Reshaping a nanobody's interface with a DUF433 domain-containing protein

The surface this nanobody covers on its target, a DUF433 domain-containing protein, is part loop and part helix. It mixes exposed hydrophobic side chains with basic residues in the loops and a glutamate in a helix. All structures and binding outcomes described here are computed, not measured.

Target sequence: MPINWREYIVTDSDVLRGKPRVKGTRIPVSLILGYLAAGSTHEQILQEFPDLRREQILACLDYARDLASFEIIAS

Starting nanobody: QVQLVESGGGLVQAGGSLRLSCAVSGRIGEFLATGWFRQAPGKEREFVATIRSYIDKILYADSVKGRFTISRDTAKNMVFLQMNSLKIEDTALYYCAVAEPFRPPDDYRPDGYDYWGQGTQVTVSS

A model of the two together, with the target as the first chain:
Amino acid sequence: MPINWREYIVTDSDVLRGKPRVKGTRIPVSLILGYLAAGSTHEQILQEFPDLRREQILACLDYARDLASFEIIAS
Amino acid sequence: QVQLVESGGGLVQAGGSLRLSCAVSGRIGEFLATGWFRQAPGKEREFVATIRSYIDKILYADSVKGRFTISRDTAKNMVFLQMNSLKIEDTALYYCAVAEPFRPPDDYRPDGYDYWGQGTQVTVSS
């Protein structure tokens, strides 16, 4: 079964000003995506964030995949 | 709008100690990192120390390692810099800064930080 970000990512207006975060943490999705974009491996991220699990990193990627499926139609 | 206010600077004899404080208007646990930088006349702003919120990582510039200690009180939204064995070359305007947690950190560079205080002067006399 592919990872579904909805099981791992939450928003709350009282936490990080409503930015999407990994459930049970204060780690924003954008931070994890930034590490990946900078070339960090999953192993390097797990060392930097010992409270994370691999599926939570995958959930951040699934969140980005879902967001990227949005289309803008130019007229 | 995050406001940072440094205090605790002053004139001190070489070999002496000072404790700097930084009061942060936001919740410091929501920032990626809080750091201290300093700027001597005619020089660029340089890294002194940083403490991260998520993994309790503490980093020091080589020039202050073993003499300076960064700490924080999360409940009071305060960050501290204990400066011991002060040298004349430690004379500078000391700034605190915080980094938003929305991009990977650049702990050592000023442009890795999003909000800055106005600074507190530290002057070390011989």

Residues are numbered sequentially along each chain, not by an antibody scheme. At the start, the nanobody's CDR1 loop meets target Leu16 and Arg26, CDR2 reaches from target Arg26 to Glu48 and Phe49, and CDR3 runs from target Arg17 past Pro28 to Tyr35. Each step swaps nanobody residues in the running best, initially the starting design.

Step 1 pairs Glu30Asp with Leu32Val in CDR1. Glu30 rests against target Leu16 and forms a salt bridge with target Arg26, while Leu32 grazes target Leu31. The modelled interface improves greatly, and both swaps are carried forward. The new residues keep those contacts, nanobody Arg27 now leans on target Arg26, and nanobody Pro105 eases off target Tyr35. Shorter side chains may let CDR1 settle better, though neither swap can be credited alone.

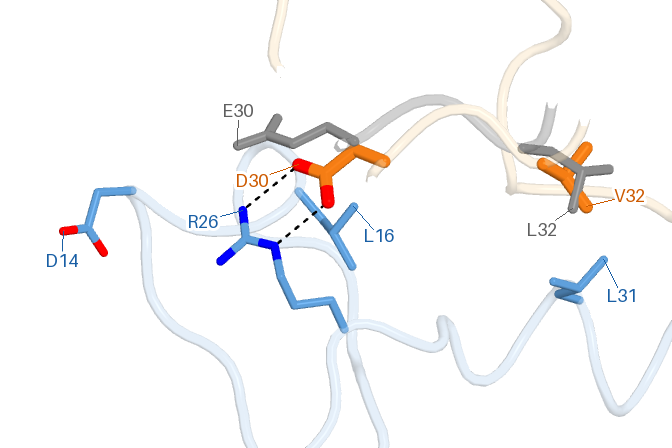
Glu30Asp and Leu32Val, with old side chains in gray, new ones in orange, and target residues including Leu16, Arg26 and Leu31 in blue. Here and below, any dashes link polar atoms that lie close in one sampled model; the text counts only contacts that most of the models share.

Step 2 makes Phe102Pro, Pro104Leu and Pro105Ser in CDR3. Phe102 lies against target Leu16, Arg17, Lys19 and Pro28, and its backbone hydrogen-bonds to target Ser30. Pro104 covers target Gly34 and Tyr35, and Pro105 brushes that tyrosine. Predicted binding is sharply reduced, and no reliable pose emerges. Removing the aromatic ring and relocating the prolines probably changes both the loop's surface and its shape.

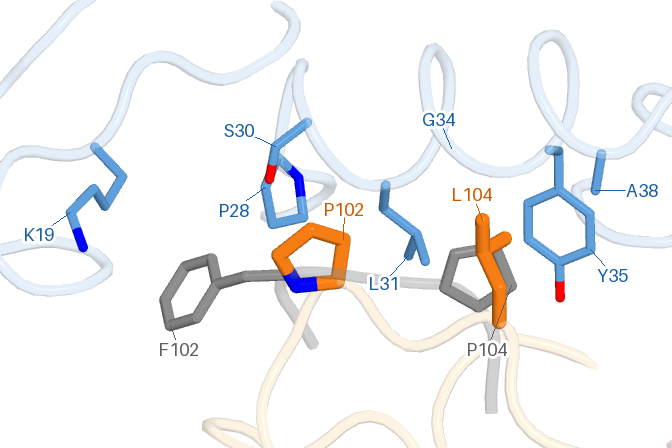
Phe102Pro and Pro104Leu, overlaid on the earlier pose near target Pro28, Ser30, Gly34 and Tyr35.

Step 3 tries Phe102Leu alone, replacing the ring that spans target Leu16, Arg17, Lys19 and Pro28. The swap is predicted to be very damaging. Leucine keeps only the contact with Lys19, and the hydrogen bond to target Ser30 disappears. Hydrophobicity alone seems insufficient where a broad, flat ring can lie across several side chains.

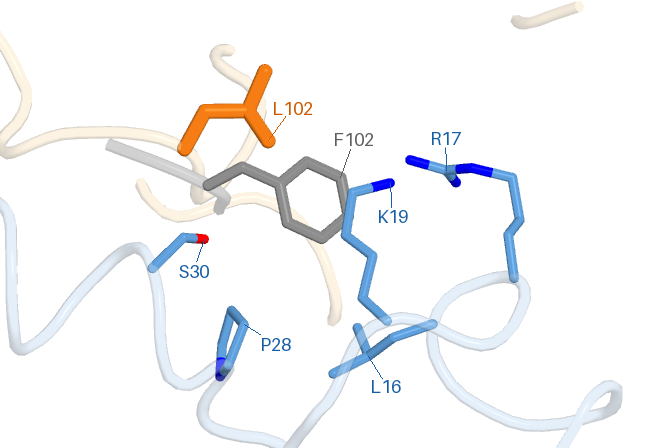
Phe102Leu among target Leu16, Arg17, Lys19, Pro28 and Ser30.

Step 4 makes Ile58Thr, at a CDR2 position with no lasting target contact. The variant outperforms the running best in silico and takes its place. Threonine makes no lasting contact either, so the contacts do not explain the gain.

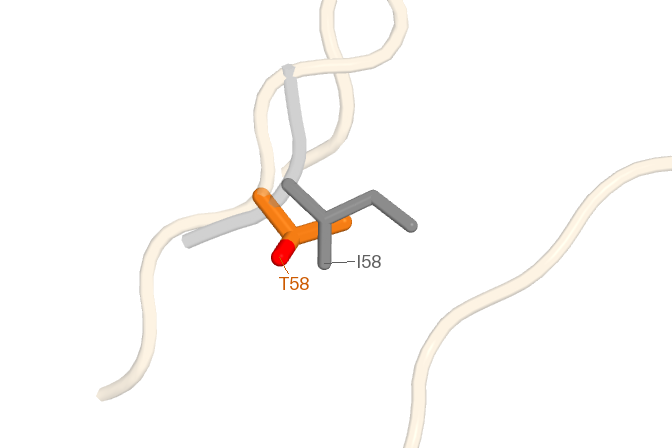
Ile58Thr, with no target residue near enough to be drawn.

Step 5 combines Phe102His and Arg103Tyr. Phe102 occupies its patch around target Pro28, while Arg103 only skims target Leu31. The modelled interface deteriorates badly, leaving the nanobody's placement uncertain. The smaller, more polar histidine may be a poor substitute for phenylalanine, but either swap could be responsible.

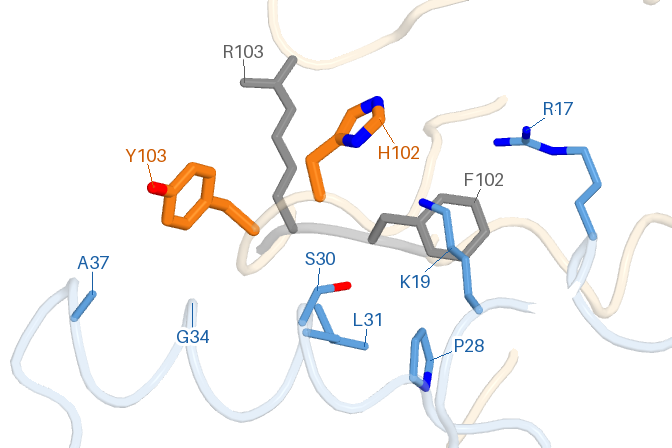
Phe102His and Arg103Tyr near target Lys19, Pro28, Ser30 and Leu31.

Step 6 changes only the arginine that skims target Leu31, with Arg103Ile. This is predicted to be very harmful. Isoleucine touches Leu31 just as lightly, but nanobody Asp30 loses its contact with target Leu16, and nanobody Lys57 loses a salt bridge to target Glu48. These losses in other loops suggest that the arginine helps position the nanobody indirectly.

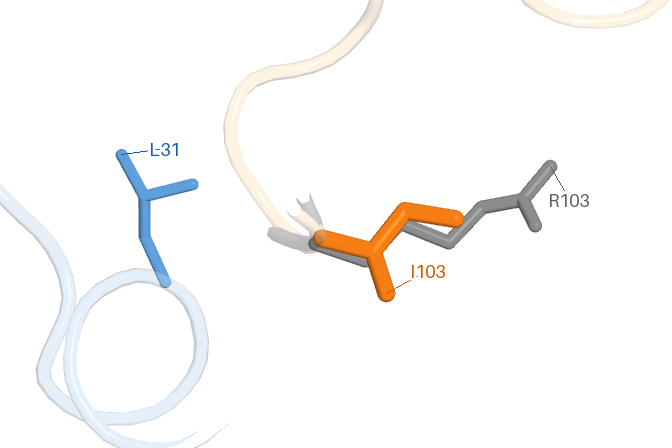
Arg103Ile beside target Leu31.

Step 7 restores the starting CDR1 with Asp30Glu and Val32Leu. Asp30 touches target Leu16 and pairs with target Arg26, and Val32 now sits against target Leu31. The variant underperforms by a wide margin in silico. The salt bridge and the Leu31 contact survive, but Glu30 misses Leu16, and nanobody Arg27 no longer leans on target Arg26. As in step 1, the shorter pair appears to seat the loop better.

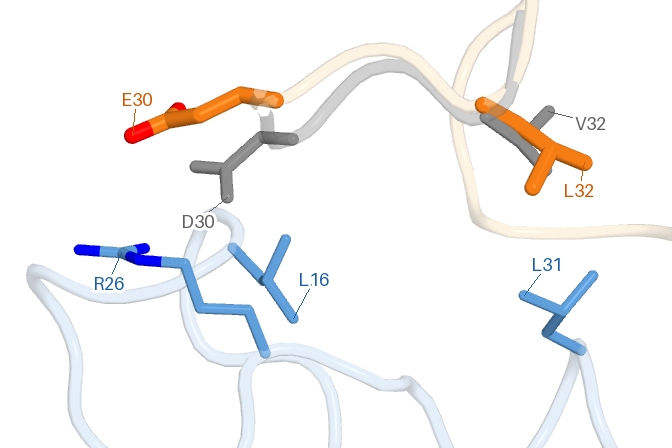
Asp30Glu and Val32Leu with target Leu16, Arg26 and Leu31.

Step 8 brings together Tyr54Phe, Glu100Arg and Phe102Leu. Tyr54 hydrogen-bonds to the backbone of target Arg26 and nestles against target Ile27, Leu31 and Phe49. Glu100 forms a salt bridge with target Arg17, which Phe102 also touches. Predicted binding is greatly reduced, with no dependable pose. Phe102Leu is already costly alone, and losing a hydroxyl and placing a positive charge by Arg17 may add to the cost.

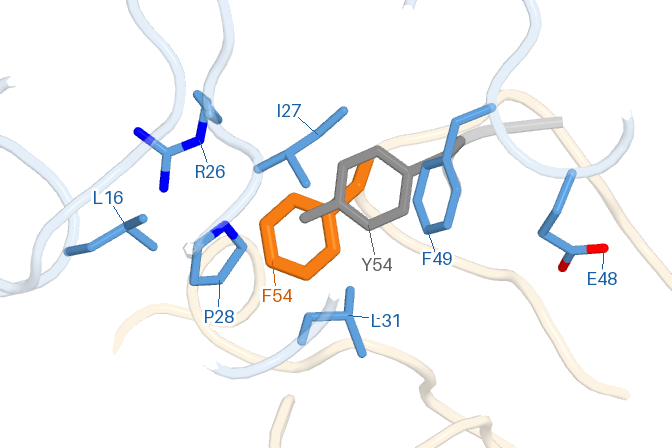
Tyr54Phe among target Arg26, Ile27, Leu31 and Phe49.

Step 9 makes Val32Tyr, Ile55Val and Pro105Arg. Val32 contacts target Leu31, Ile55 lies on target Glu48 and Pro50, and Pro105 grazes target Tyr35. Together the swaps are predicted to be advantageous, and all join the running best. Tyr32 keeps the Leu31 contact and reaches Tyr35, adding both packing and a hydrogen bond. Val55 preserves the isoleucine's contacts, while Arg105 finds no steady partner. Nanobody Tyr54 also gains packing against target Arg26, and Pro104 against target Leu31. The new tyrosine is a plausible source of the gain, but its effect is not isolated.

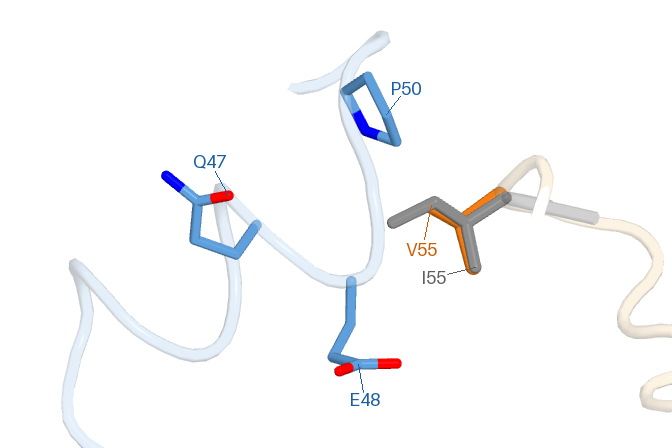
Ile55Val beside target Gln47, Glu48 and Pro50.

Step 10 pairs Arg27Gln with Pro104Leu. Arg27 now sits near the like charge of target Arg17, and Pro104 fits against target Leu31, Gly34 and Tyr35. The modelled interface deteriorates markedly. Gln27 has no stable contact, and Leu104 only brushes Tyr35. Any relief of charge repulsion is probably outweighed by losing the proline's compact fit against the helix.

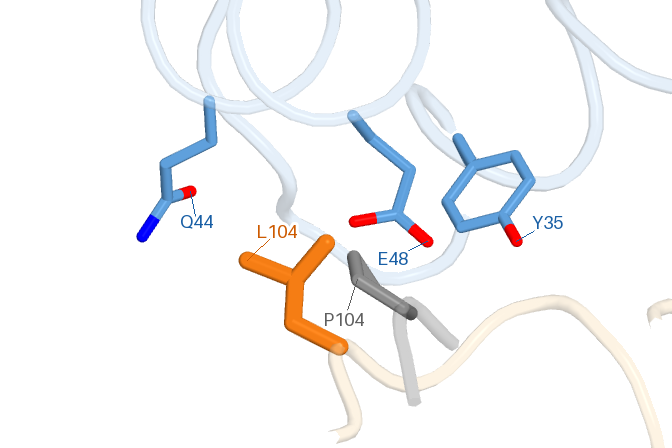
Pro104Leu near target Tyr35, Gln44 and Glu48, with the earlier nanobody overlaid on the new pose.

Step 11 tries Asp30Ser and Pro101Phe. Asp30 engages target Leu16 and Arg26, and Pro101 rests on target Pro28. The pair is predicted to be highly damaging, and the complex has no trustworthy arrangement. Serine cannot form the salt bridge, and phenylalanine may be too bulky for the proline's place.

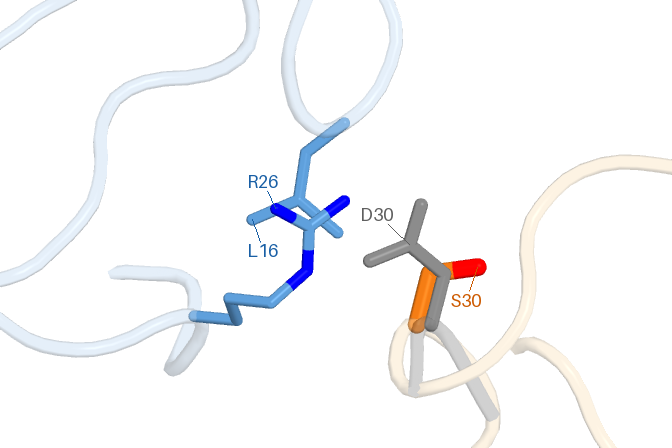
Asp30Ser, overlaid on the earlier pose beside target Leu16 and Arg26.

Step 12 combines Gly29Leu, Tyr32Trp and Pro101Asp. Gly29 lightly touches target Arg26, Tyr32 spans target Leu31 and Tyr35, and Pro101 meets target Pro28. In silico, the variant underperforms severely and cannot be placed with confidence. Possible causes include losing the tyrosine hydroxyl and putting a charge against the nonpolar ring of Pro28.

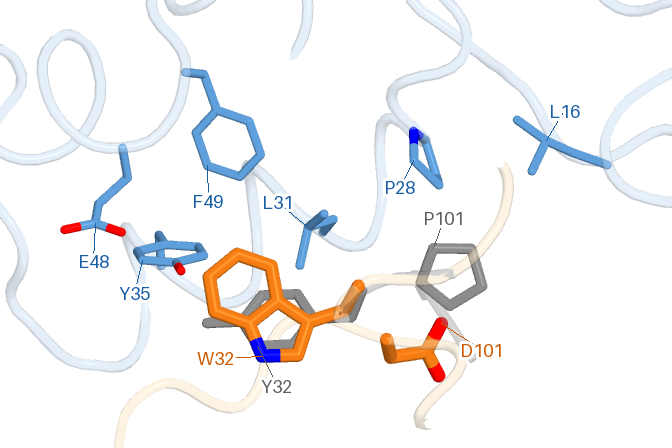
Tyr32Trp and Pro101Asp, overlaid on the earlier pose near target Pro28, Leu31 and Tyr35.

Step 13 makes Ile28Trp, Val55Gln and Arg103Tyr. Ile28 and Arg103 have glancing contacts with target Arg26 and Leu31, respectively, while Val55 lies on target Glu48 and Pro50. Predicted binding is reduced. Trp28 holds no steady contact, Gln55 trades its packing for a hydrogen bond to Glu48, and Tyr103 skims target Ser30 and Leu31. The backbone of nanobody Phe102 gains a hydrogen bond to that of Leu31. The new bonds apparently do not make up for what is lost, perhaps the valine's packing or the arginine's indirect support.

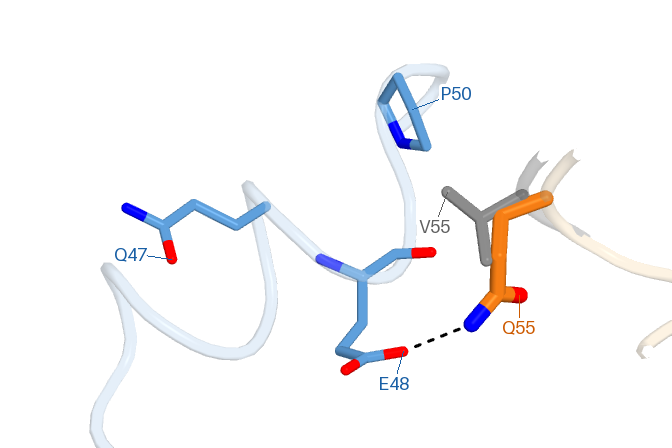
Val55Gln beside target Gln47, Glu48 and Pro50.

Step 14 introduces Asp30Asn and Pro101Leu, where the aspartate meets target Leu16 and Arg26 and the proline meets target Pro28. The combination is predicted to be very harmful and yields no convincing pose. Asparagine keeps roughly the shape of aspartate without its charge, but as in step 11, losing the charge cannot be separated from losing the proline.

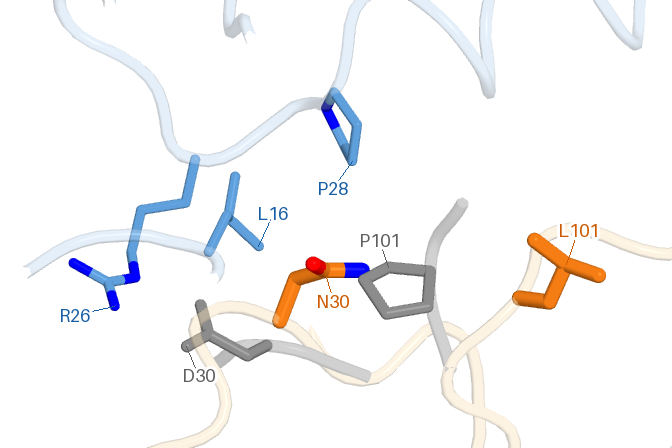
Asp30Asn and Pro101Leu, overlaid on the earlier pose with target Leu16, Arg26 and Pro28.

Step 15 combines Tyr54Ile, Lys57Met and Phe102His. Tyr54 sits among target Arg26, Ile27, Leu31 and Phe49, Lys57 pairs with target Glu48, and Phe102 covers the patch around target Pro28. The modelled interface deteriorates steeply, and the pose becomes uncertain. Giving up the tyrosine, the phenyl ring and a salt bridge together probably removes too much of the interface.

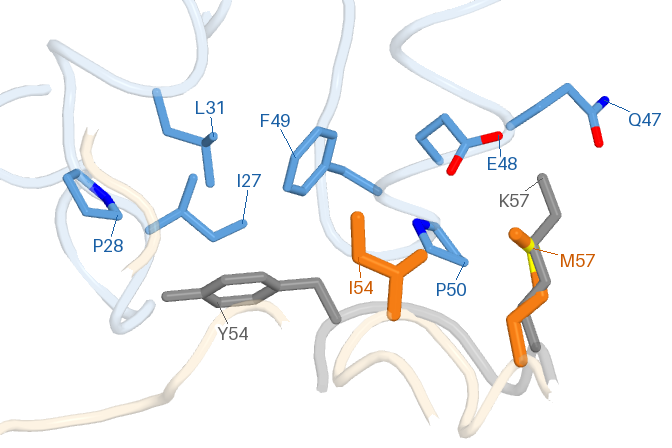
Tyr54Ile and Lys57Met, overlaid on the earlier pose near target Ile27, Leu31, Glu48 and Phe49.

Step 16 makes Tyr54Ile, Glu100Gly and Arg103Ser. Tyr54 bonds to the backbone of target Arg26, Glu100 pairs with target Arg17, and Arg103 grazes target Leu31. Predicted binding is much reduced, with no reliable placement. The new side chains can supply neither that hydrogen bond nor the salt bridge, and glycine may also loosen CDR3.

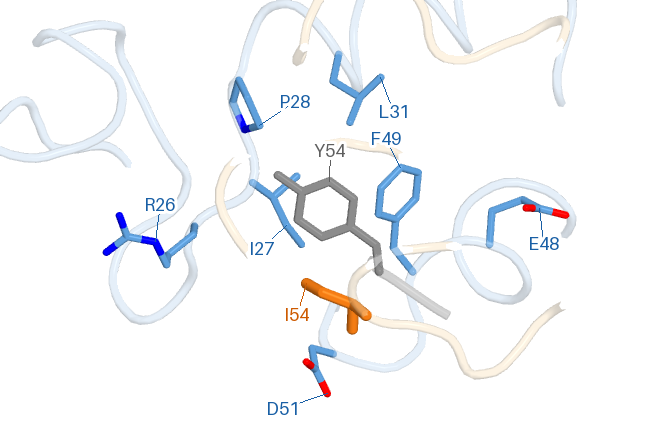
Tyr54Ile, overlaid on the earlier pose among target Arg26, Ile27, Leu31 and Phe49.

Step 17 tries Gly29Tyr, Tyr54Asp and Phe102Asp. Gly29 just reaches target Arg26, while Tyr54 and Phe102 cover the patches around target Ile27 and Pro28. The set is predicted to be severely damaging, and no clear pose results. Although basic target residues lie nearby, small charged side chains are probably poor replacements for rings resting on nonpolar surface.

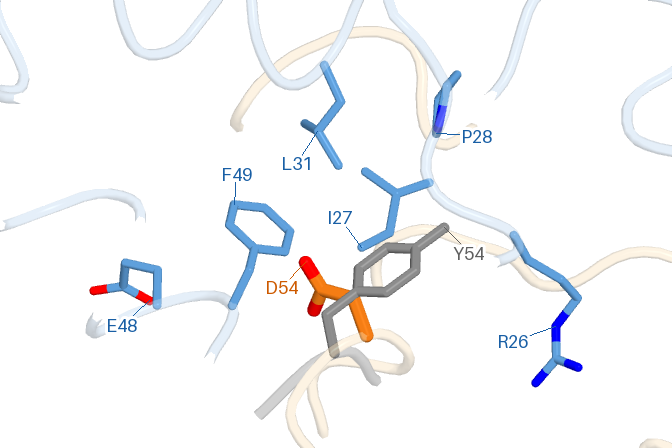
Tyr54Asp among target Arg26, Ile27, Leu31, Glu48 and Phe49.

The best design overall comes from step 9 and carries Glu30Asp, Leu32Tyr (by way of valine), Ile55Val, Ile58Thr and Pro105Arg. It far outperforms the starting nanobody in silico, and its interface is predicted with confidence.

Final nanobody: QVQLVESGGGLVQAGGSLRLSCAVSGRIGDFYATGWFRQAPGKEREFVATIRSYVDKTLYADSVKGRFTISRDTAKNMVFLQMNSLKIEDTALYYCAVAEPFRPRDDYRPDGYDYWGQGTQVTVSS

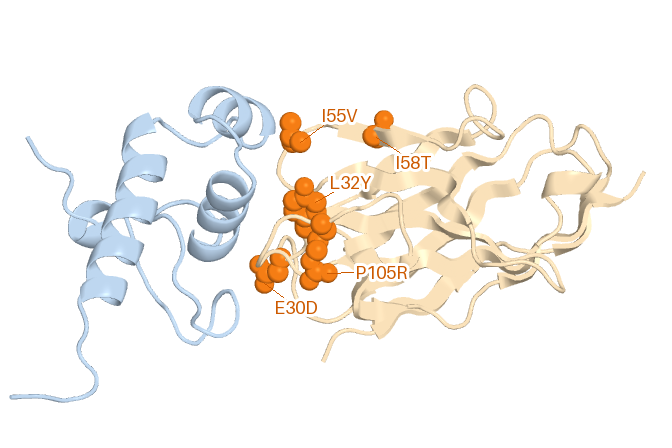
The whole final complex, with the target in pale blue, the nanobody in pale orange, and side chains that differ from the start as orange spheres.

Against this target, the predictions favor a binder with aromatic side chains on the nonpolar patches. The clearest case is nanobody Phe102 over target Leu16, Arg17, Lys19 and Pro28, where even leucine falls far short. Combined swaps also support Tyr54 against target Ile27 and Phe49, with its hydrogen bond to the Arg26 backbone, and Tyr32 across target Leu31 and Tyr35. Compact nanobody residues fill in around them: Pro101 on target Pro28, Pro104 against the helix at target Gly34, and Val55 on target Glu48 and Pro50.

The favored design also matches the target's charges, with Asp30 and Glu100 facing target Arg26 and Arg17, and Arg52 and Lys57 facing target Glu48. The predictions argue against shrinking or charging the aromatic residues and, less directly, against replacing Pro101 or Pro104 or removing the salt bridges. They also favor keeping nanobody Arg103 and Thr58, which matter in the models despite little or no contact with the target.